A phenylalanine on a strand of the target, a CoA-binding domain-containing protein, lies among isoleucines in an oily patch bordered by charged residues. A 78-residue minibinder is modelled against this patch. Every structure and binding outcome here is computed, not measured.

Target sequence: MLIKGKSKEDKKEKVIISFIQKLGIVCLRSLEEYIKKSKIVKCYIIIPHPPHPNVINYAKNIGIVEMVFSSDFKKKIEEIKKIHSDSIIEIIDLEDFGEKNFMRDAV

Starting binder: MHISQRQLRRKIKLFIWIAKALLEVAPMSPETRRGLEEALRILQRADARPGGPSPGTRRRILRIIRFVRRVRQSYILS

Here is the predicted structure of the unmutated complex.
Amino acid sequence: MLIKGKSKEDKKEKVIISFIQKLGIVCLRSLEEYIKKSKIVKCYIIIPHPPHPNVINYAKNIGIVEMVFSSDFKKKIEEIKKIHSDSIIEIIDLEDFGEKNFMRDAV
Amino acid sequence: MHISQRQLRRKIKLFIWIAKALLEVAPMSPETRRGLEEALRILQRADARPGGPSPGTRRRILRIIRFVRRVRQSYILS
Repeated sequence: MLIKGKSKEDKKEKVIISFIQKLGIVCLRSLEEYIKKSKIVKCYIIIPHPPHPNVINYAKNIGIVEMVFSSDFKKKIEEIKKIHSDSIIEIIDLEDFGEKNFMRDAV
Repeated sequence: MHISQRQLRRKIKLFIWIAKALLEVAPMSPETRRGLEEALRILQRADARPGGPSPGTRRRILRIIRFVRRVRQSYILS
């Protein structure tokens, strides 16, 4: 029998809002691996200061990553809620995410 | 678990923003909302203190960070 329609969970896309003080390549690699495993359509990285240009270029190459300055966060969160109204919004401490998720996934 | 003063100050700054994000996007009971708002006030006060939280308040600050982390975890798992 052909199954028509998927459950609501199959249609839900995820958006990440993540926070970090200093962004490095290790955290971005871990984030990229997480993005590959899930229906992540957009990832926002809230950061107080621009990272090294090499880090900026790496983030751009992921394609769905946007860096947001902490000072712009209040205005940006309102946009995120509008643009992604049907999405699951996941909040991540990116400093712990990179080290913890990478190590635990390797086990 | 031992955390340095520098690491603790960094966690305070991060969890201020995590708390702000949760208050904006996560559904929660009025009780949880009040708890998160109080946690945010305490973290902001600690962040404003020169040198970071005093030795006498470190345990309380860590409990507050753990509370915010628990709220975040409940939202993610829902």

At the start, binder helix 1 lays Leu14, Trp17, Ile18 and Ala21 against target Phe19, while helix 3 runs along target Ile89 to Ile91. All edits are to the binder, and each mutant is built from and compared with the current lead, the best design so far.

## Mutant 1

Consider Trp17His. Does it raise, lower or preserve predicted binding?

Result: Lowers it sharply. Trp17 rests on target Phe19, Ser70 and Phe73, but with histidine the binder cannot be placed reliably. The smaller, more polar ring probably covers this aromatic surface poorly.

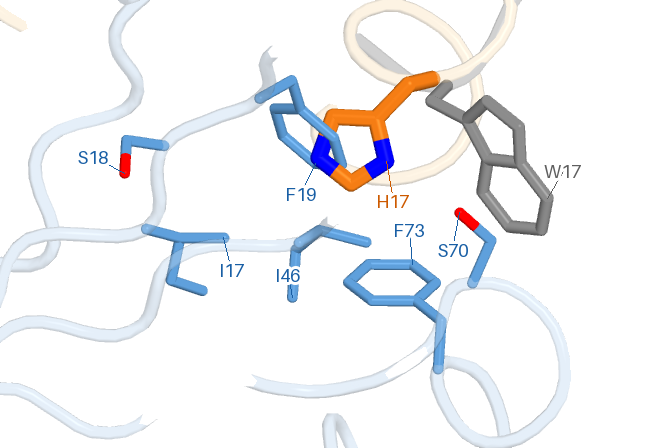
Trp17His laid onto the earlier pose, with the old side chain gray, the new one orange, and target residues including Phe19, Ser70 and Phe73 blue. In every panel, a dashed line is a polar contact in that particular model; some don't hold up in repeat predictions, and the text doesn't count them.

## Mutant 2

What is the predicted effect of Trp17His + Tyr75Arg on binding?

Result: Negative. Besides Trp17, the pair removes Tyr75 of helix 3, which touches target Ile89 and hydrogen-bonds to its backbone. No trustworthy pose emerges to show what the arginine does.

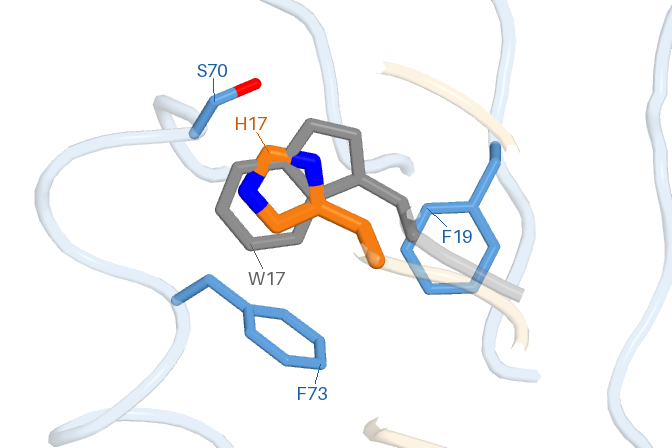
Trp17His with target Phe19, Ser70 and Phe73.

## Mutant 3

Would Met1Gln + Tyr75Leu be expected to mature affinity?

Result: Yes, predicted affinity improves, and this becomes the current lead. Loop position 1 makes no lasting contact before or after, and Leu75 gives up the tyrosine's hold on target Ile89. The binder shifts: its Trp17 gains target Gln21, Ile46 and Ile47, its Arg10 loses some packing, and its Lys11 loses a salt bridge to target Asp93. Better seating of the tryptophan may explain the gain, though neither edit can be credited alone.

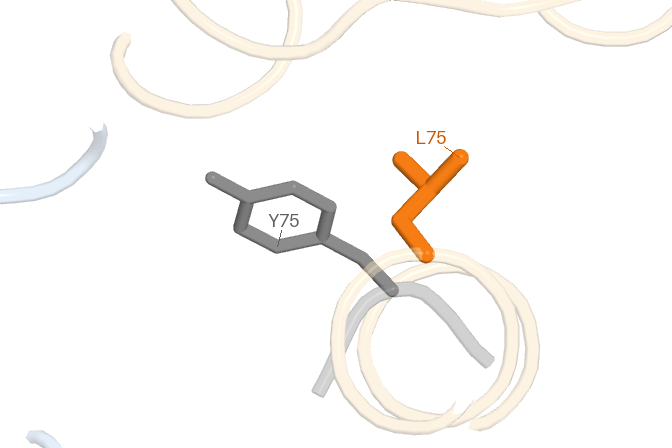
Tyr75Leu, with the old binder laid onto the new pose and no target residue near enough to draw.

## Mutant 4

Would Lys11Tyr + Ser78Glu strengthen the binder's modelled grip?

Result: No, the modelled grip is far weaker. Lys11 in helix 1 pairs with target Asp96, and the backbone of the terminal Ser78 bonds to target Lys81. The mutant has no dependable pose. Removing a positive charge and adding a negative one may suit this partly acidic site badly.

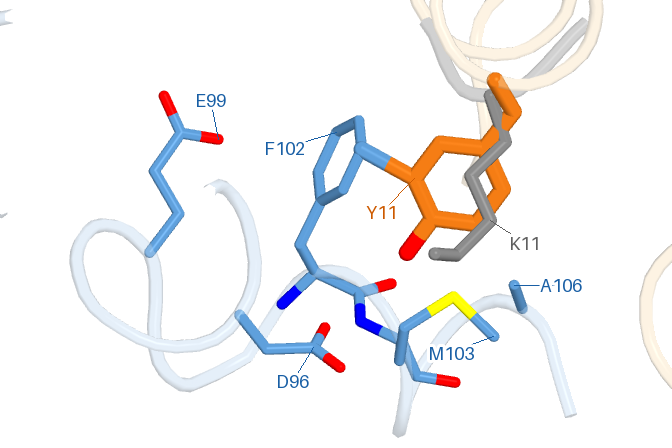
Lys11Tyr with target Asp96, Glu99 and Phe102.

## Mutant 5

Consider Arg72Tyr. Does computed binding rise, fall or hold?

Result: It falls steeply. Arg72 in helix 3 lies against target Phe19 and Ile91 and forms a salt bridge with target Asp93. With tyrosine, the binder's placement is uncertain. A rigid, neutral ring is presumably a poor substitute for a flexible chain with a charged tip.

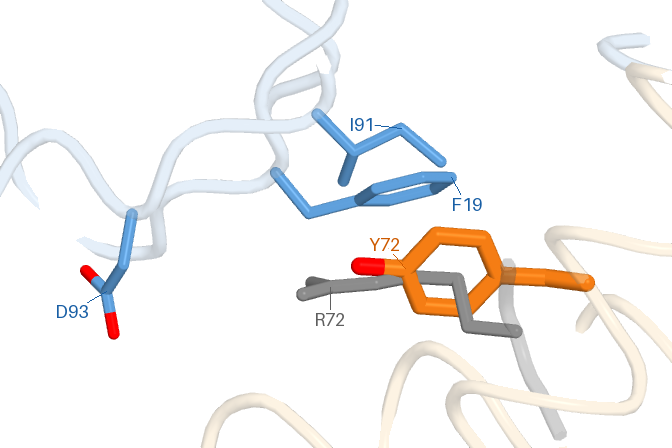
Arg72Tyr with target Phe19, Ile91 and Asp93.

## Mutant 6

What is the effect of Gln73Tyr + Ile76Gln on predicted binding?

Result: Negative. Binder position 73 only grazes the target with either residue. Ile76, also in helix 3, nestles among target Phe19, Phe73, Ile77 and Ile91, whereas Gln76 meets target Glu90 and Ile91 in a different pose. Losing a hydrophobic anchor is the likelier cause, although the edits are not separated.

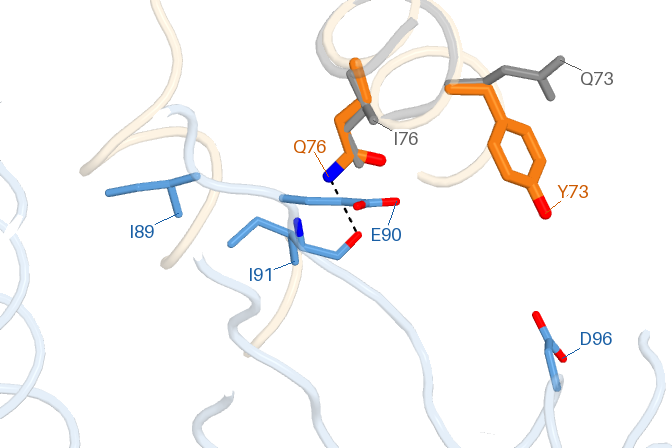
Gln73Tyr + Ile76Gln, the old binder laid onto the new pose, with target Ile89, Glu90, Ile91 and Asp96.

## Mutant 7

Would Arg6Met + Arg10Tyr count as affinity-maturing?

Result: No, predicted affinity erodes badly. In helix 1, Arg6 has no regular partner, while Arg10 forms a salt bridge with target Glu95. The mutant finds no convincing pose, perhaps because less positive charge faces the target's acidic edge.

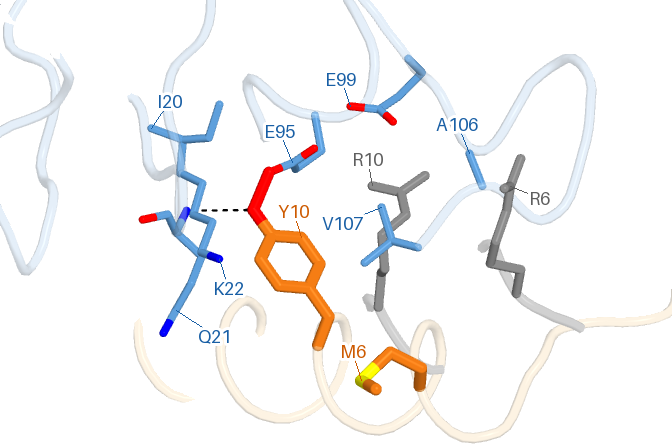
Arg6Met + Arg10Tyr with target Gln21, Glu95 and Glu99.

## Mutant 8

Would Ala21Leu tighten the binder's predicted hold?

Result: Yes, predicted binding is much stronger, and this becomes the current lead. In the shifted pose, Ala21 of helix 1 has no steady contact. Leucine reaches target Phe19, Ser70 and Phe73, and binder Trp17 adds target Ile20. The longer hydrophobic side chain probably fills a gap beside the two aromatic rings.

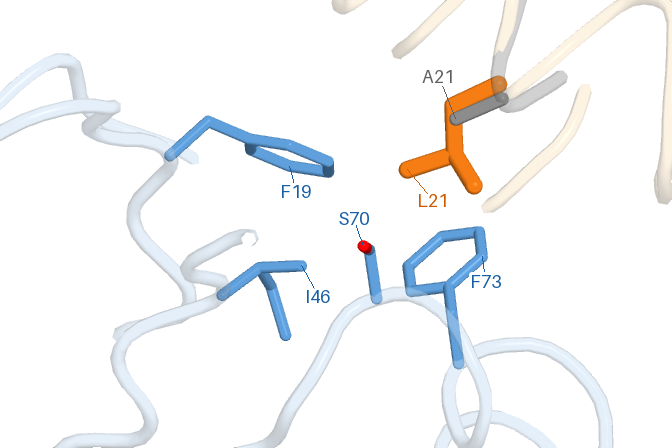
Ala21Leu with target Phe19, Ile46, Ser70 and Phe73.

## Mutant 9

Consider Phe15Tyr + Leu75Tyr. Does the pair raise, lower or preserve modelled binding?

Result: Lowers it greatly. Position 15 in helix 1 merely brushes the target before and after, while position 75 goes from skimming target Lys81 to resting on target Ile91. The pose shifts, and binder Trp17 exchanges target Ile20, Gln21 and Ile47 for Phe73. Unseating the tryptophan may outweigh the salt bridges gained by binder Arg10 and Lys11.

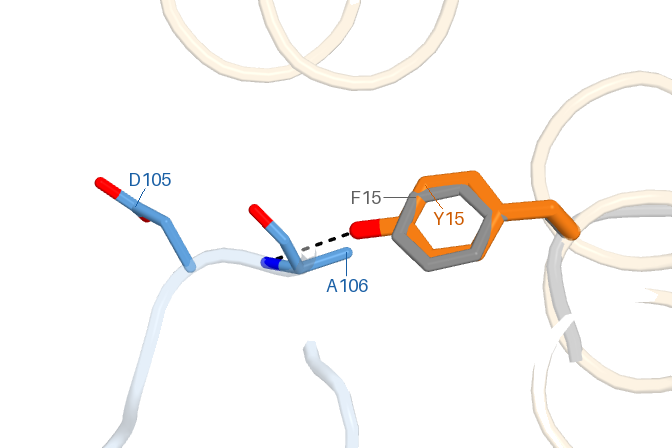
Phe15Tyr, the old binder laid onto the new pose, with target Asp105 and Ala106.

## Mutant 10

What is the computed effect of Arg69Phe + Leu75Tyr on binding?

Result: Neutral, so the current lead stays. Arg69 in helix 3 bridges to target Asp93 and Asp96, whereas phenylalanine hardly reaches Asp93. Binder Tyr75 now lies on target Phe73 and Ile77, while binder Leu21 and Ile76 lose some packing. Gains and losses may roughly cancel.

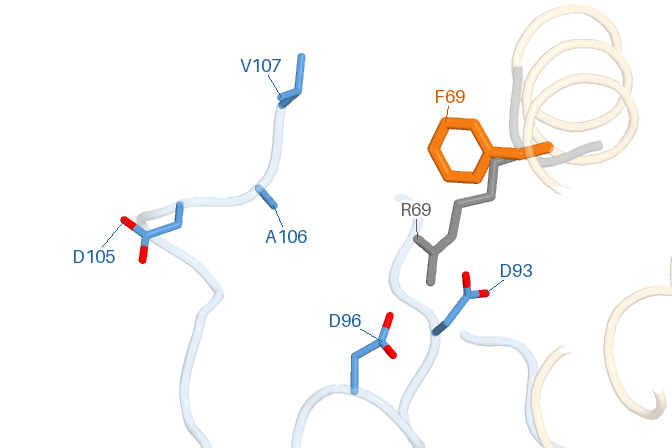
Arg69Phe with target Asp93, Asp96 and Val107.

## Mutant 11

Is Arg69Lys + Leu77Phe expected to mature affinity?

Result: No, predicted affinity stays about flat. Lys69 keeps the charge but not the arginine's salt bridges, suggesting that these are dispensable. Further along helix 3, Phe77 covers target Ile89 and Ile91 as leucine does, a reasonable exchange of one oily side chain for another.

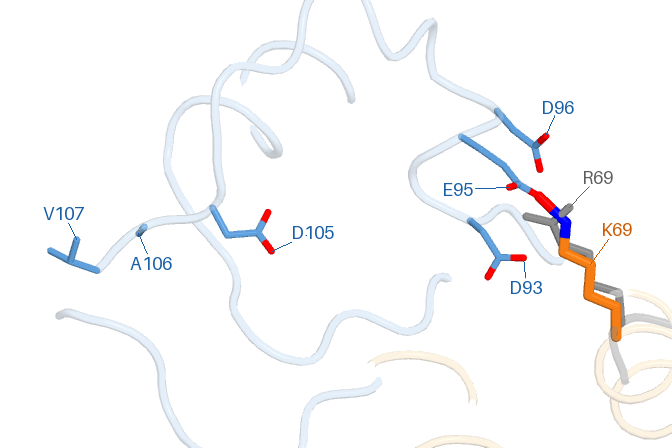
Arg69Lys with target Asp93, Glu95 and Asp96.

## Mutant 12

Would Arg72Glu strengthen the computed grip?

Result: No, it weakens it. Glutamate still lies against target Phe19 and Ile91 but cannot pair with target Asp93, which binder Lys11 picks up. Placing a negative charge near that aspartate is the probable cost.

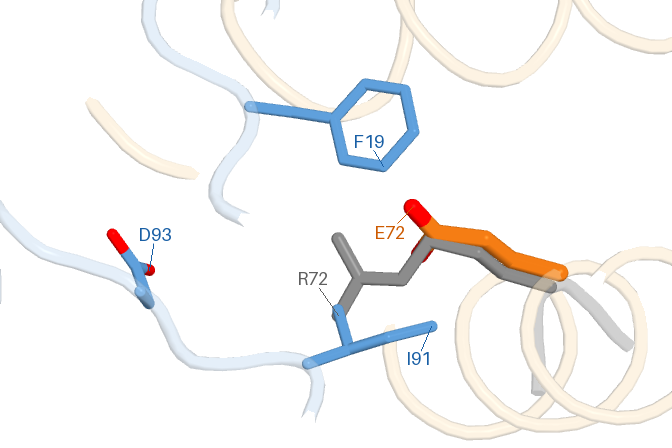
Arg72Glu with target Phe19, Ile91 and Asp93.

## Mutant 13

Consider Arg72Met + Ile76Gln. Does predicted binding rise, fall or hold?

Result: It falls a long way. Met72 keeps the packing on target Phe19 and Ile91 without the salt bridge. Gln76 leaves the isoleucine's hydrophobic cluster for target Ile89, and binder Leu77 loses target Ile89 and Ile91. Helix 3 seems to suffer in both charge pairing and oily contact.

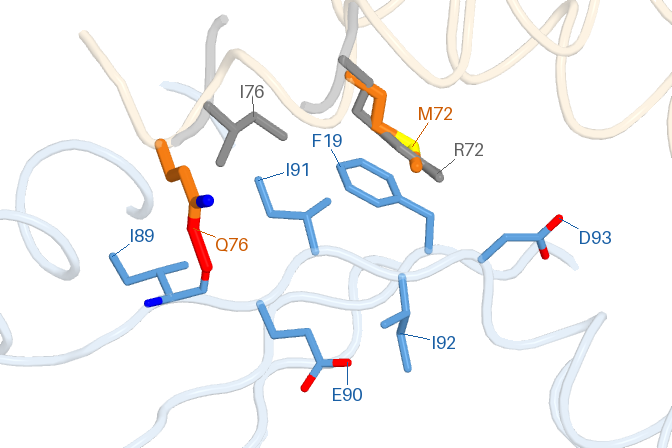
Arg72Met + Ile76Gln, the old binder laid onto the new pose, with target Phe19, Ile89, Ile91 and Asp93.

## Mutant 14

What is the modelled effect of Gln7Phe + Trp17His on binding?

Result: Negative. Position 7 in helix 1 moves from target Lys100 to Asp96. His17 retains target Gln21 and Pro48 and hydrogen-bonds to target Ser70, but loses the tryptophan's contacts with target Phe19, Ile20, Ile46 and Ile47. That lost coverage is the likely cause, in line with mutant 1.

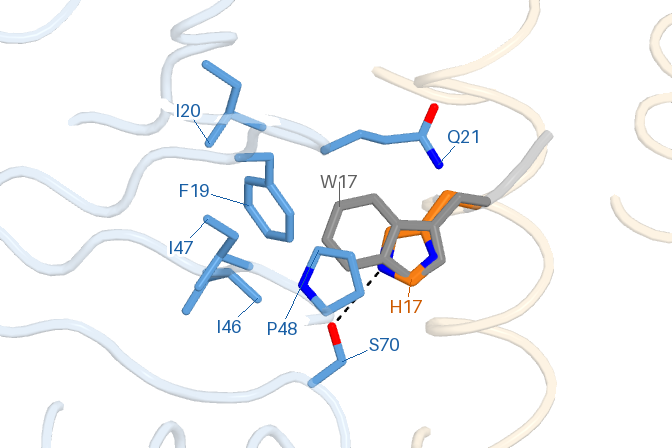
Trp17His with target Phe19, Gln21, Ile47, Pro48 and Ser70.

## Mutant 15

Would Ile3Trp + Gln7Phe be an affinity-maturing change?

Result: No, computed affinity is about level. Ile3 sits in a loop with no consistent partner, whereas tryptophan touches target Met103 and bonds to the backbone of target Asn101. Phe7 trades target Lys100 for Glu95 and Glu99. These outlying contacts appear to add little, and the tolerance of Gln7Phe here points further to histidine as the trouble in mutant 14.

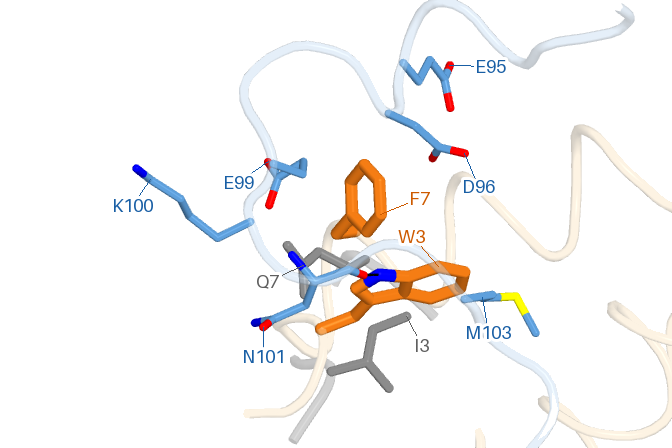
Ile3Trp + Gln7Phe with target Glu95, Glu99, Lys100, Asn101 and Met103.

## Mutant 16

Would Phe15Tyr alone strengthen the predicted grip?

Result: No, predicted binding stays roughly where it was. Tyrosine turns a glancing contact with target Asp93 into a hydrogen bond, while binder Trp17, Leu21 and Ile76 each shed some packing. Since Leu75Tyr is also tolerated in mutant 10, the large drop in mutant 9 seems to depend on the combination.

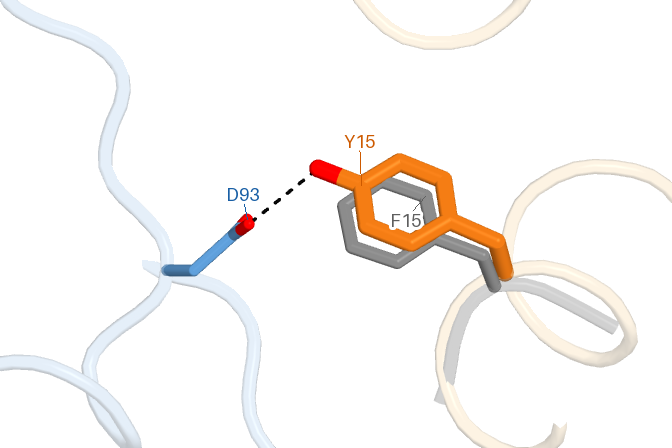
Phe15Tyr with target Asp93.

## Mutant 17

Consider Trp17Tyr + Arg72Tyr. Does the pair raise, lower or preserve computed binding?

Result: Lowers it. Tyr17 keeps target Ile47 and Pro48 and bonds to target Ser70, but no longer covers target Phe19, Ile20, Gln21 or Ile46. Tyr72 stays on target Phe19 and Ile91 without the bridge to Asp93. Either loss could contribute.

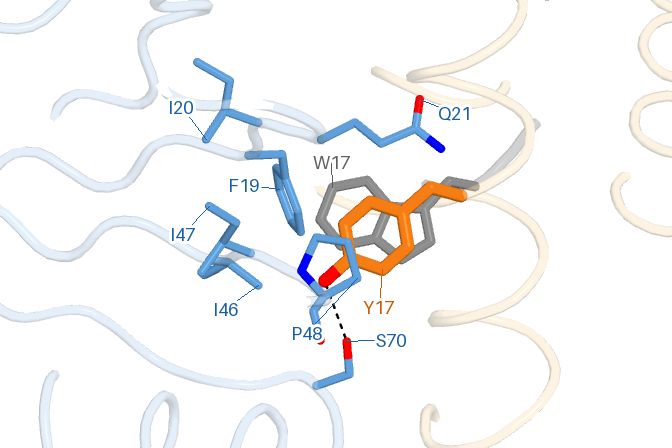
Trp17Tyr with target Phe19, Ile46, Ile47, Pro48 and Ser70.

## Mutant 18

What is the predicted effect of Arg69Phe alone on binding?

Result: Neutral. Phenylalanine gives up the salt bridges to target Asp93 and Asp96 and settles on target Met103, while binder Lys11 gains target Phe102 and binder Gln73 gains target Ile91. As in mutants 10 and 11, the arginine appears replaceable.

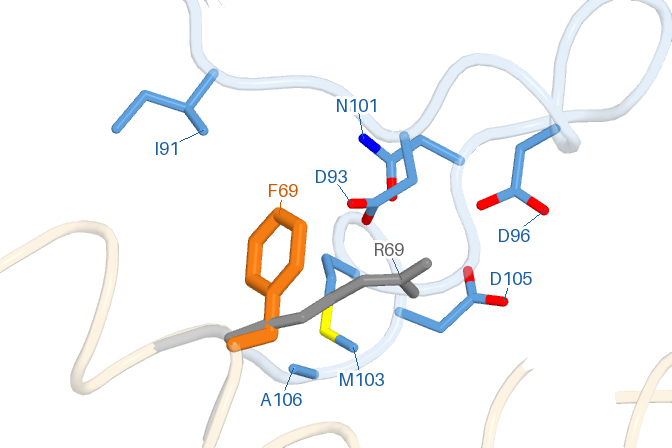
Arg69Phe with target Asp93, Asp96 and Met103.

## What does this target want from a binder?

The best design is mutant 8, which carries Met1Gln + Ala21Leu + Tyr75Leu. It is predicted to bind far better than the start, and its interface is modelled with confidence.

Final binder: QHISQRQLRRKIKLFIWIAKLLLEVAPMSPETRRGLEEALRILQRADARPGGPSPGTRRRILRIIRFVRRVRQSLILS

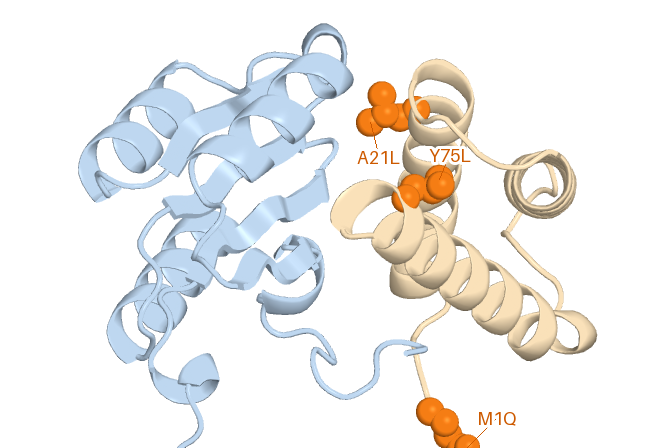
The whole final complex, with the target pale blue, the binder pale orange and the side chains that differ from the start as orange spheres.

The predictions favor hydrophobic coverage around target Phe19 from both contacting helices. On binder helix 1, that means tryptophan at 17, broad enough to span target Phe19, Ile46 and Ile47, and leucine rather than alanine at 21, reaching target Phe19 and Phe73. On helix 3, they favor isoleucine at 76 and arginine at 72, which combines packing with a salt bridge to target Asp93. Leucine or phenylalanine at binder position 77 covers target Ile89 and Ile91.

The predictions also lean toward keeping the positive residues of helix 1 near target Glu95 and Asp96, and avoiding glutamine at binder position 76, though both lessons rest on paired edits. Binder positions 3, 7, 15 and 69 accept the changes tried in at least one setting, without clear gain. Above all, the predictions disfavor smaller, more polar rings at binder position 17 and neutral or acidic replacements at 72.